# Replacements in an antibody Fv against a DUF721 protein

The target was a DUF721 domain-containing protein from the Patescibacteria group.

Target sequence: MTFSKIDDLVKNRMRERGYSRQIDAITVIKTTEVFFKSKFPSFYHKINPISFKNGVLRIASLSAPIASELKLHEKEIIKCINIKLEKEVIQKLNFIL

Starting Fv, numbered sequentially along each chain: VH: QVHLQQSGAELLRPGTSVKMSCKASGYTFTGYAIGWTKQRPGHGLEWIGDINAKTGKTNYNEKFKGKATLTADKSSSTAYMQFSSLTSEDSAIYYCARLIIYGGKSYVTFYWGQGTSVTVSS VL: DIILTQDELSNPVTSGESVSISCRSSKSFVSGNIANEINWFLQRPGQSPQLLIYLANLRHSGVSDRFSGSGSGTDFTLEISRVKAEDVGVYYCQQSLQQPFTFGGGTKLEIK

In silico complex, binder last:
Amino acid sequence: MTFSKIDDLVKNRMRERGYSRQIDAITVIKTTEVFFKSKFPSFYHKINPISFKNGVLRIASLSAPIASELKLHEKEIIKCINIKLEKEVIQKLNFIL
Amino acid sequence: QVHLQQSGAELLRPGTSVKMSCKASGYTFTGYAIGWTKQRPGHGLEWIGDINAKTGKTNYNEKFKGKATLTADKSSSTAYMQFSSLTSEDSAIYYCARLIIYGGKSYVTFYWGQGTSVTVSS
Amino acid sequence: DIILTQDELSNPVTSGESVSISCRSSKSFVSGNIANEINWFLQRPGQSPQLLIYLANLRHSGVSDRFSGSGSGTDFTLEISRVKAEDVGVYYCQQSLQQPFTFGGGTKLEIK
Repeated sequence: MTFSKIDDLVKNRMRERGYSRQIDAITVIKTTEVFFKSKFPSFYHKINPISFKNGVLRIASLSAPIASELKLHEKEIIKCINIKLEKEVIQKLNFIL
Repeated sequence: QVHLQQSGAELLRPGTSVKMSCKASGYTFTGYAIGWTKQRPGHGLEWIGDINAKTGKTNYNEKFKGKATLTADKSSSTAYMQFSSLTSEDSAIYYCARLIIYGGKSYVTFYWGQGTSVTVSS
Repeated sequence: DIILTQDELSNPVTSGESVSISCRSSKSFVSGNIANEINWFLQRPGQSPQLLIYLANLRHSGVSDRFSGSGSGTDFTLEISRVKAEDVGVYYCQQSLQQPFTFGGGTKLEIK
């Protein structure tokens, strides 16, 4: 099953249950994982979104230099993921380790 | 599913005006913007402007300021574009599209209406 | 205004082949710009445009993985692998970096 098929299934389930007004943490995490793989293919496995709460996406990093570099581009990364989510959901990134 | 249904074809005389509609369904209308794009036969695509469906705030391509007027009606989930003082250069297909609102700005057109054909003839 | 230039394909494409479509920007998308705000649309004959790729390399929901986007700076590319009859139409790139948002002139894909 392709990513686009999985995304469609998630949207259909949310619509069926009236969840279309709200995007849950699992969807944010999975969308972020796909975004990282697409934009950062050489190091995406070193950065793992682990939780989303109150507009804050927490990301575990195996590399301090990578986390520092990504933090410099925080606004742009948030914009890209929110566009992919088709809704302004993420407000801040918090890199851990 | 996100759907944008546009009003039917228009045949108009020069110097008149036209108002076309774009009815949205399958999503929360006030959560997004509606953008408008012109396509003349055999020509490329030209962005006209957009309107925030919640606030009514508009952005216009300078080329279309004074020519195009964008409005939105929250109660009917419908966006409108009015063109004034029509000329033969206004003969085109006009598309509406849903735009993502981010930080109060619009960026990407994910979904397009089917287009409204406007023909201006003497 | 940002001008986007698309080249014509020199020959009709054989079904099953791969094709690359280029888009060159008059303004550089800054080095390190993650968004690379170039979007790709397909307009099939008689239809409205449909989004294929956004932000240079992200596929829209439902778009086949035969389509991929790449590029940075001023040069962007849409790749179509295993071209099918349903891929016939005009491909447009669009920049959404700054207003007015502008489109390339389009690249027509034909199959022989």

All structures and binding outcomes here were computed by a predictive model, not measured.

## Trial 1: light I34L

Light Ile34, in CDR-L1, rested against target Lys39, Phe40, His73, Glu76 and Ile77. Its replacement with leucine was predicted to diminish binding, so the starting design remained the baseline. Leucine stopped packing against target Lys39, and light Leu55 and Asn57 each lost a hydrogen bond, suggesting that side-chain branching mattered here.

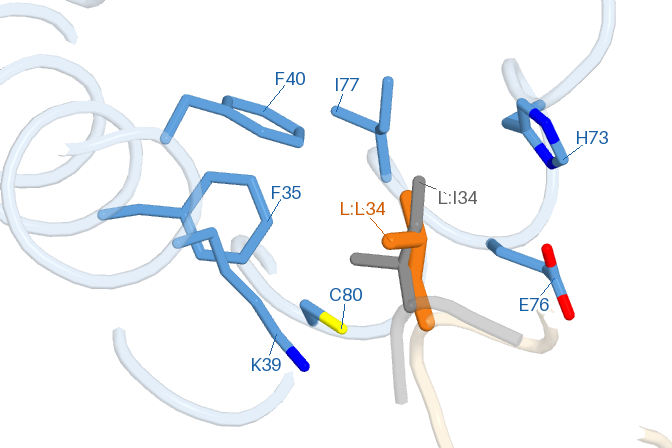
Light I34L, with the old side chain gray, the new one orange, and target residues including Lys39, Phe40 and Glu76 blue. The close-ups each come from a single predicted structure, whose polar contacts are dashed; the discussion ignores those that don't recur across predictions.

## Trial 2: light I34V and N36K

Valine replaced light Ile34, while lysine replaced light Asn36, which had only grazed target Glu76. The pair badly underperformed in silico. No reliable pose emerged, so contacts could not explain the drop.

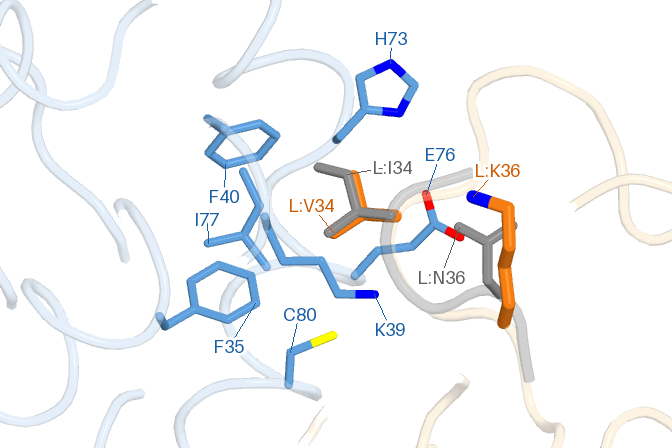
Light I34V and N36K near target Lys39, Phe40 and Glu76.

## Trial 3: heavy I100H and light I34R

Heavy Ile100, in CDR-H3, lay against target Ile83 and Glu86. It became histidine as light Ile34 became arginine. This variant was predicted to bind far worse and could not be placed confidently. Polar groups may have suited one or both packing sites poorly.

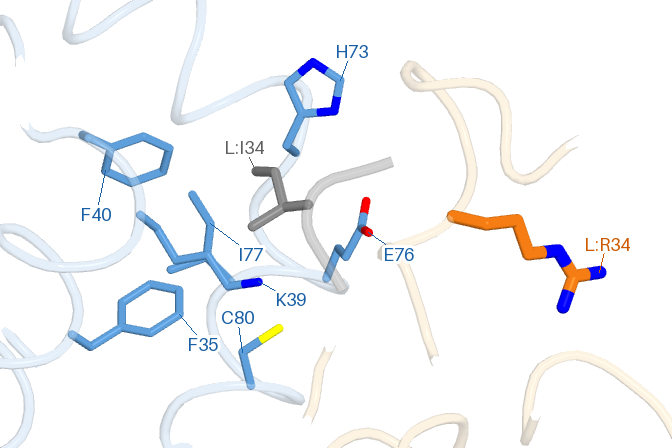
Light I34R, overlaid on the baseline pose, near target Lys39, Glu76 and Ile77.

## Trial 4: light N57Y

In CDR-L2, light Asn57 hydrogen-bonded to target Lys39 and the backbone of Ser38. Tyrosine here was predicted to be strongly deleterious. There was no dependable pose, but a bulky ring probably could not reproduce the short amide's bonds.

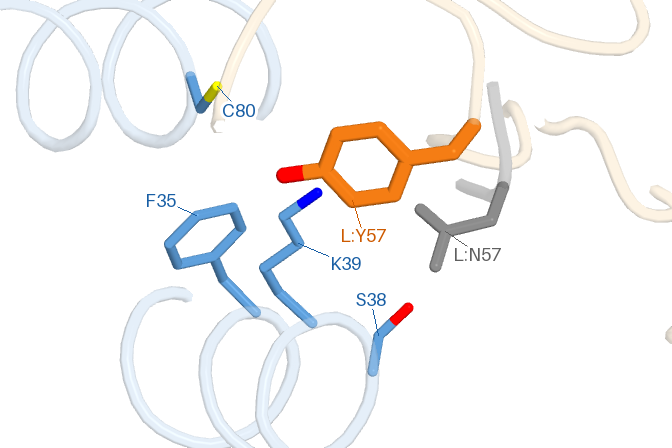
Light N57Y beside target Ser38 and Lys39.

## Trial 5: heavy Y32F and light N33S

Heavy Tyr32 hydrogen-bonded to the backbone of target Glu86, and light Asn33 scarcely reached target Glu76. Replacing them with phenylalanine and serine was predicted to boost binding, and both entered the baseline. Phenylalanine, lacking the hydroxyl, packed against target Glu86, while serine hydrogen-bonded to target Glu76. Either contact could have supplied the gain.

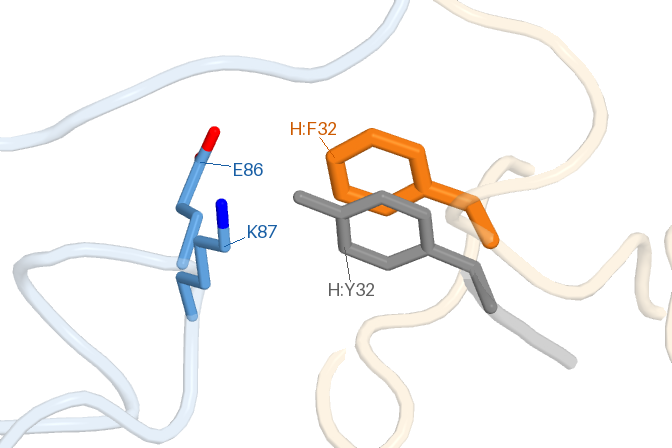
Heavy Y32F beside target Glu86 and Lys87.

## Trial 6: light Y54T and S61A

Threonine replaced light Tyr54, a framework residue lying on target Ile83, and alanine replaced light Ser61, which brushed target Lys84. The pair was predicted to be neutral and was not kept. Neither new residue made much contact, but light Leu55 and Leu58 gained packing on target Ile83 and Lys84, respectively, perhaps compensating.

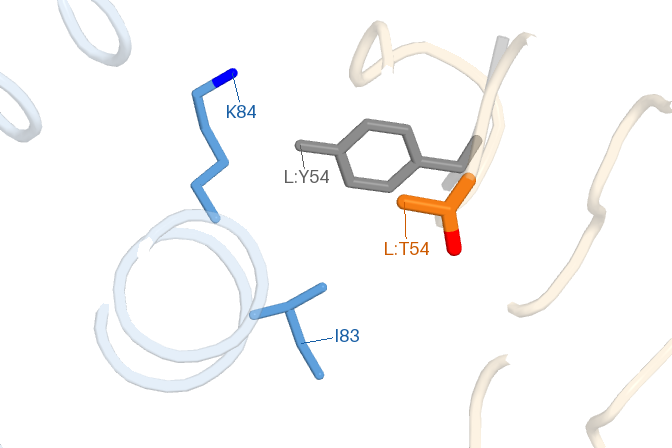
Light Y54T beside target Ile83 and Lys84.

## Trial 7: light Y54R and L58V

Light Tyr54 became arginine, and light Leu58, which contacted target Phe35 and Cys80, became valine. Predicted binding diminished sharply. Arginine still lay against target Ile83, but the shorter valine no longer reached target Cys80. Lost packing or a charge beside a nonpolar surface could have been responsible.

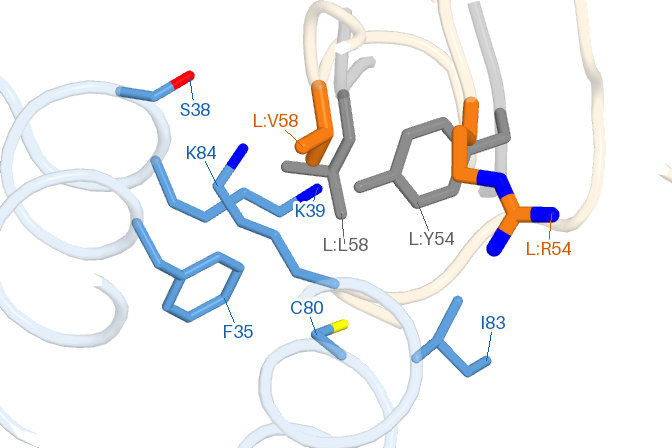
Light Y54R and L58V near target Phe35, Cys80 and Ile83.

## Trial 8: heavy R98N and light Y54Q

Heavy Arg98 formed a salt bridge with target Glu86, and light Tyr54 covered target Ile83. With asparagine and glutamine in their places, the design was predicted to bind much worse. Its pose was uncertain, though uncharged asparagine could not have preserved the salt bridge, a plausible cost.

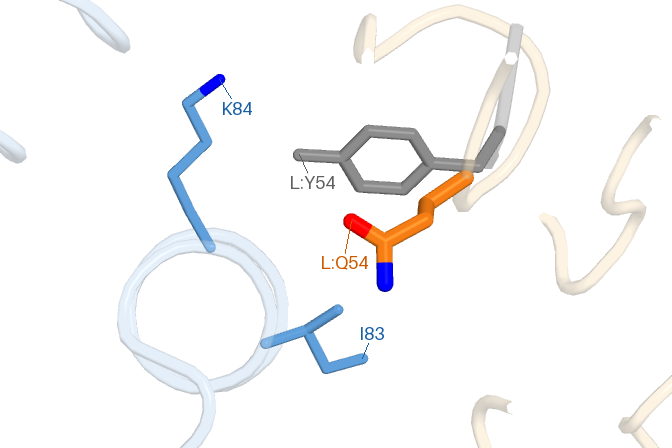
Light Y54Q near target Ile83 and Lys84.

## Trial 9: heavy F32L and Y102F

Leucine replaced heavy Phe32, which touched target Glu86, and phenylalanine replaced heavy Tyr102, which spanned target Lys79, Asn82, Ile83 and Glu88. The variant greatly underperformed in silico. Leucine made no lasting contact, and the new ring traded target Lys79 for Lys87. Either shift may have outweighed contacts gained elsewhere on the heavy chain.

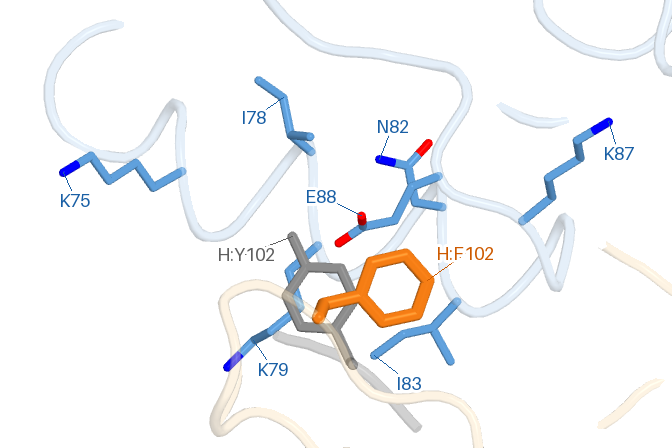
Heavy Y102F among target Lys79, Asn82, Ile83, Lys87 and Glu88.

## Trial 10: heavy Y107T

Heavy Tyr107, in CDR-H3, leaned on target Lys79. Threonine here was predicted to boost binding greatly and joined the baseline. It only skimmed target Ile83, while light Leu55 gained packing on that residue. These contacts hardly explained so large a gain, though removing the ring may have let the Fv settle better against the helix.

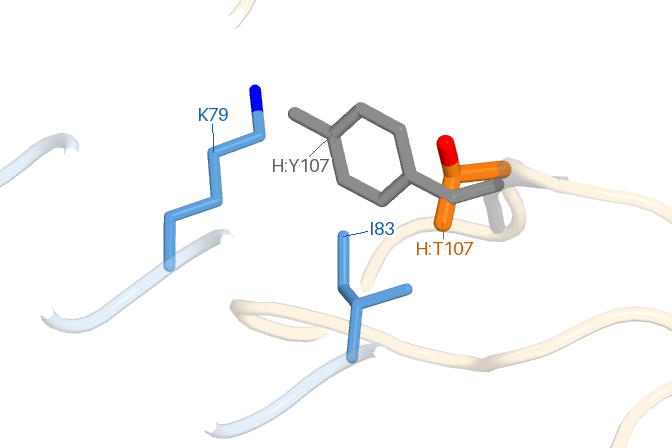
Heavy Y107T near target Lys79 and Ile83.

## Trial 11: heavy I100H and light I34K

Histidine replaced heavy Ile100 over target Ile83 and Glu86, and lysine replaced light Ile34 over target Lys39, Glu76 and Ile77. The combination was predicted to be highly deleterious and gave no trustworthy pose. As in trial 3, at least one site apparently preferred its nonpolar side chain.

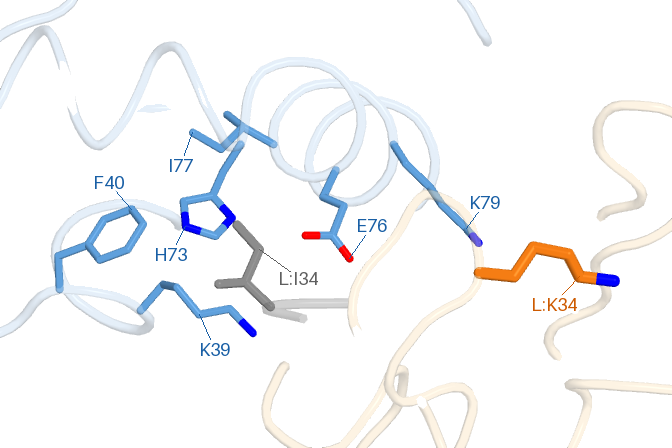
Light I34K, overlaid on the baseline pose, near target Lys39, Glu76 and Ile77.

## Trial 12: heavy I101F and light N57G

Heavy Ile101, marginally touching target Glu88, became phenylalanine, and light Asn57, bonded to target Lys39, became glycine. Together they were predicted to diminish binding severely. Phenylalanine remained peripheral, while glycine had no stable contact. Given trial 4, losing the amide seemed the likelier cause.

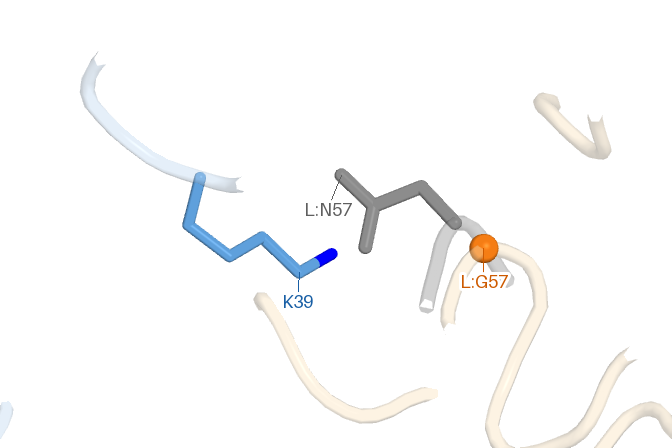
Light N57G beside target Lys39.

## Trial 13: light Y54D

Light Tyr54 now rested on both target Ile83 and Lys84. With aspartate there, the Fv was predicted to bind far worse. A salt bridge to target Lys84 formed, but this position and heavy Phe110 both lost packing on target Ile83. Since threonine had been tolerated in trial 6, the charge may have mattered more than the missing ring.

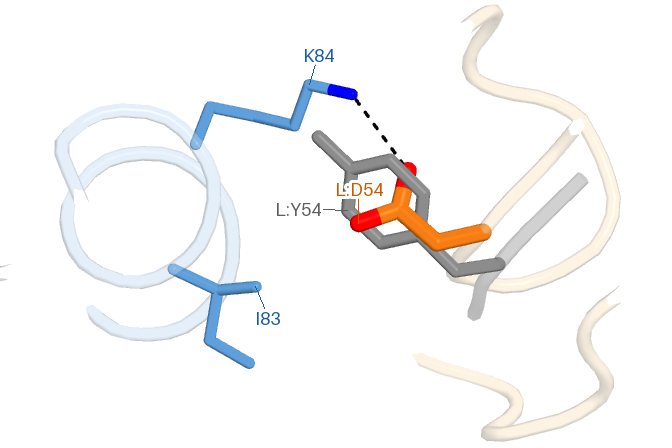
Light Y54D beside target Ile83 and Lys84.

## Trial 14: light A56V and L97Q

Light Ala56 and Leu97, neither in consistent contact with the target, became valine and glutamine. This variant outperformed the baseline in silico and succeeded it. Valine just brushed target Lys39, glutamine stayed out of contact, and light Asn57 regained its hydrogen bond to the backbone of target Ser38. A subtle adjustment of CDR-L2 was possible, but neither replacement was tested alone.

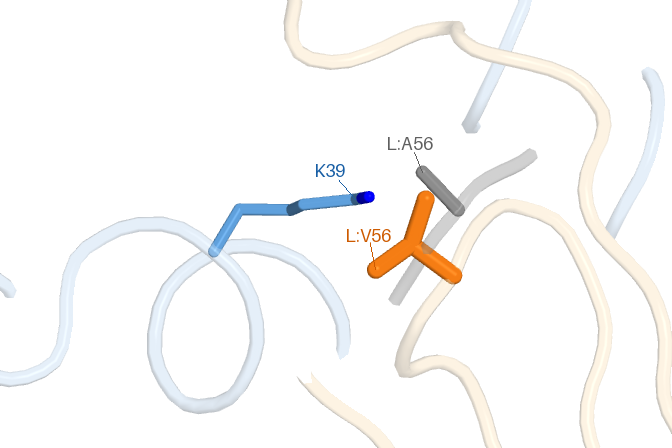
Light A56V near target Lys39.

## Trial 15: heavy F32K and light L55Y

Lysine replaced heavy Phe32 at target Glu86, and tyrosine replaced light Leu55, which sat against target Cys80 and Ile83. The predicted effect was strongly deleterious. Lysine hardly touched target Glu86 despite their opposite charges. Tyrosine added contact with target Lys79, but light Tyr54 lost target Ile83. Crowding or lost aromatic packing may have been to blame.

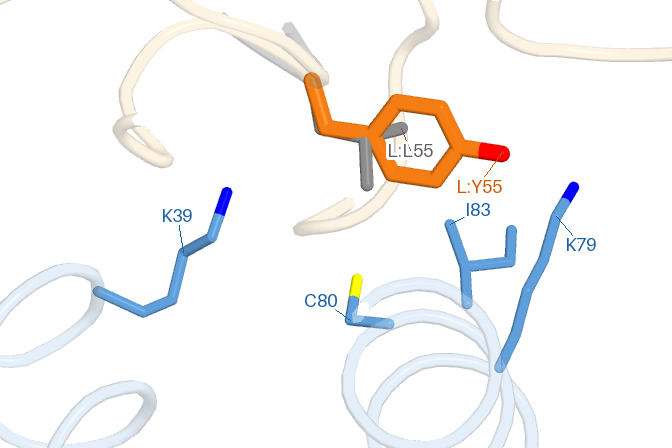
Light L55Y among target Lys39, Lys79, Cys80 and Ile83.

## Trial 16: heavy F110N and light S31K

Heavy Phe110, lying against target Ile83 and Glu86, became asparagine, while light Ser31, with no regular contact, became lysine. Predicted binding was essentially unchanged, and the baseline stood. Lysine found no partner, but asparagine hydrogen-bonded to target Glu86, and heavy Thr107 and Val108 picked up target Ile83, possibly offsetting the lost ring.

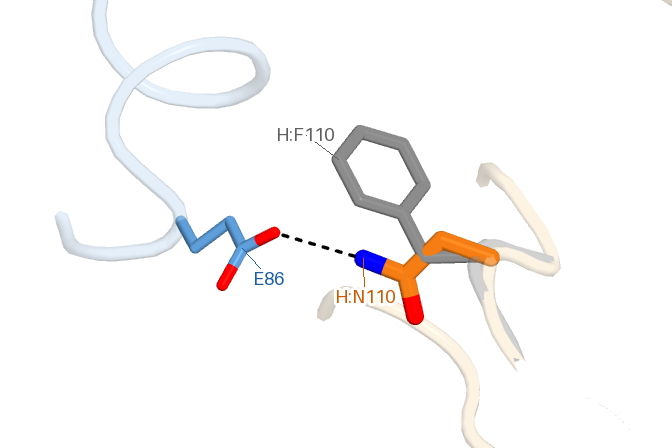
Heavy F110N beside target Glu86, with the old binder overlaid on the new pose.

## Trial 17: light S33N and A35N

Light Ser33 hydrogen-bonded to target Glu76, and light Ala35 nestled against the same residue. With asparagine at both positions, the design underperformed by a wide margin in silico and was dropped. Light Asn35 additionally reached target Lys79, but serine's bond disappeared, as did that between light Asn57 and target Ser38. Small side chains probably fitted this stretch better.

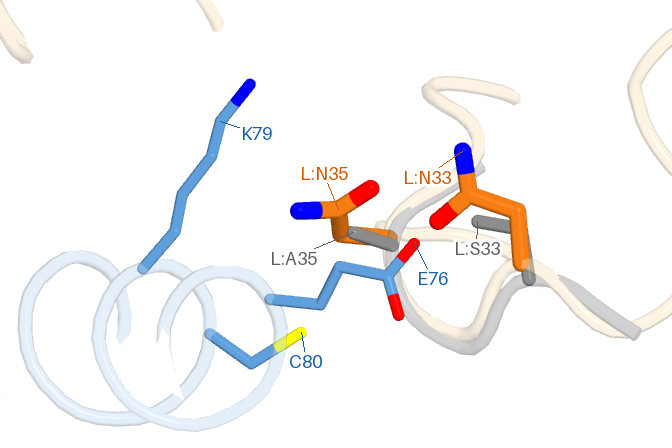
Light S33N and A35N near target Glu76, Lys79 and Cys80.

## The overall best design

The best design came from trial 14 and was predicted to bind far better than the start, with a confidently modelled interface. It carried heavy Y32F and Y107T, plus light N33S, A56V and L97Q.

Final sequence: VH: QVHLQQSGAELLRPGTSVKMSCKASGYTFTGFAIGWTKQRPGHGLEWIGDINAKTGKTNYNEKFKGKATLTADKSSSTAYMQFSSLTSEDSAIYYCARLIIYGGKSTVTFYWGQGTSVTVSS VL: DIILTQDELSNPVTSGESVSISCRSSKSFVSGSIANEINWFLQRPGQSPQLLIYLVNLRHSGVSDRFSGSGSGTDFTLEISRVKAEDVGVYYCQQSQQQPFTFGGGTKLEIK

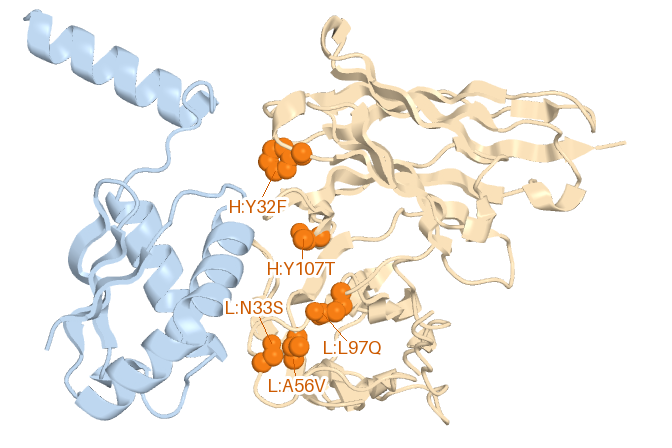
The final complex, with the target pale blue, the binder pale orange, and side chains differing from the start as orange spheres.

## What this target wanted from a binder

The predictions favored nonpolar and aromatic packing along the target's helices. Heavy Ile100 and Phe110 and light Tyr54 and Leu55 surrounded target Ile83, heavy Tyr102 lay along target Lys79 and Asn82, and light Leu58 met target Phe35. Light Ile34 fitted against target Phe40, Glu76 and Ile77, where even leucine fared worse.

Around this packing, they favored short polar side chains: light Asn57 for target Ser38 and Lys39, and light Ser33 for target Glu76. The best model also retained salt bridges from light Glu37 to target Lys79 and from heavy Arg98 to target Glu86, with heavy Phe32 alongside. At heavy position 107, small threonine was much preferred to tyrosine.

The predictions argued against tyrosine at light 57 and aspartate at light 54, despite the latter's new salt bridge. Paired replacements suggested, less firmly, avoiding charge at light 34 and heavy 32, histidine at heavy 100, and larger side chains at light 33, 35 and 55.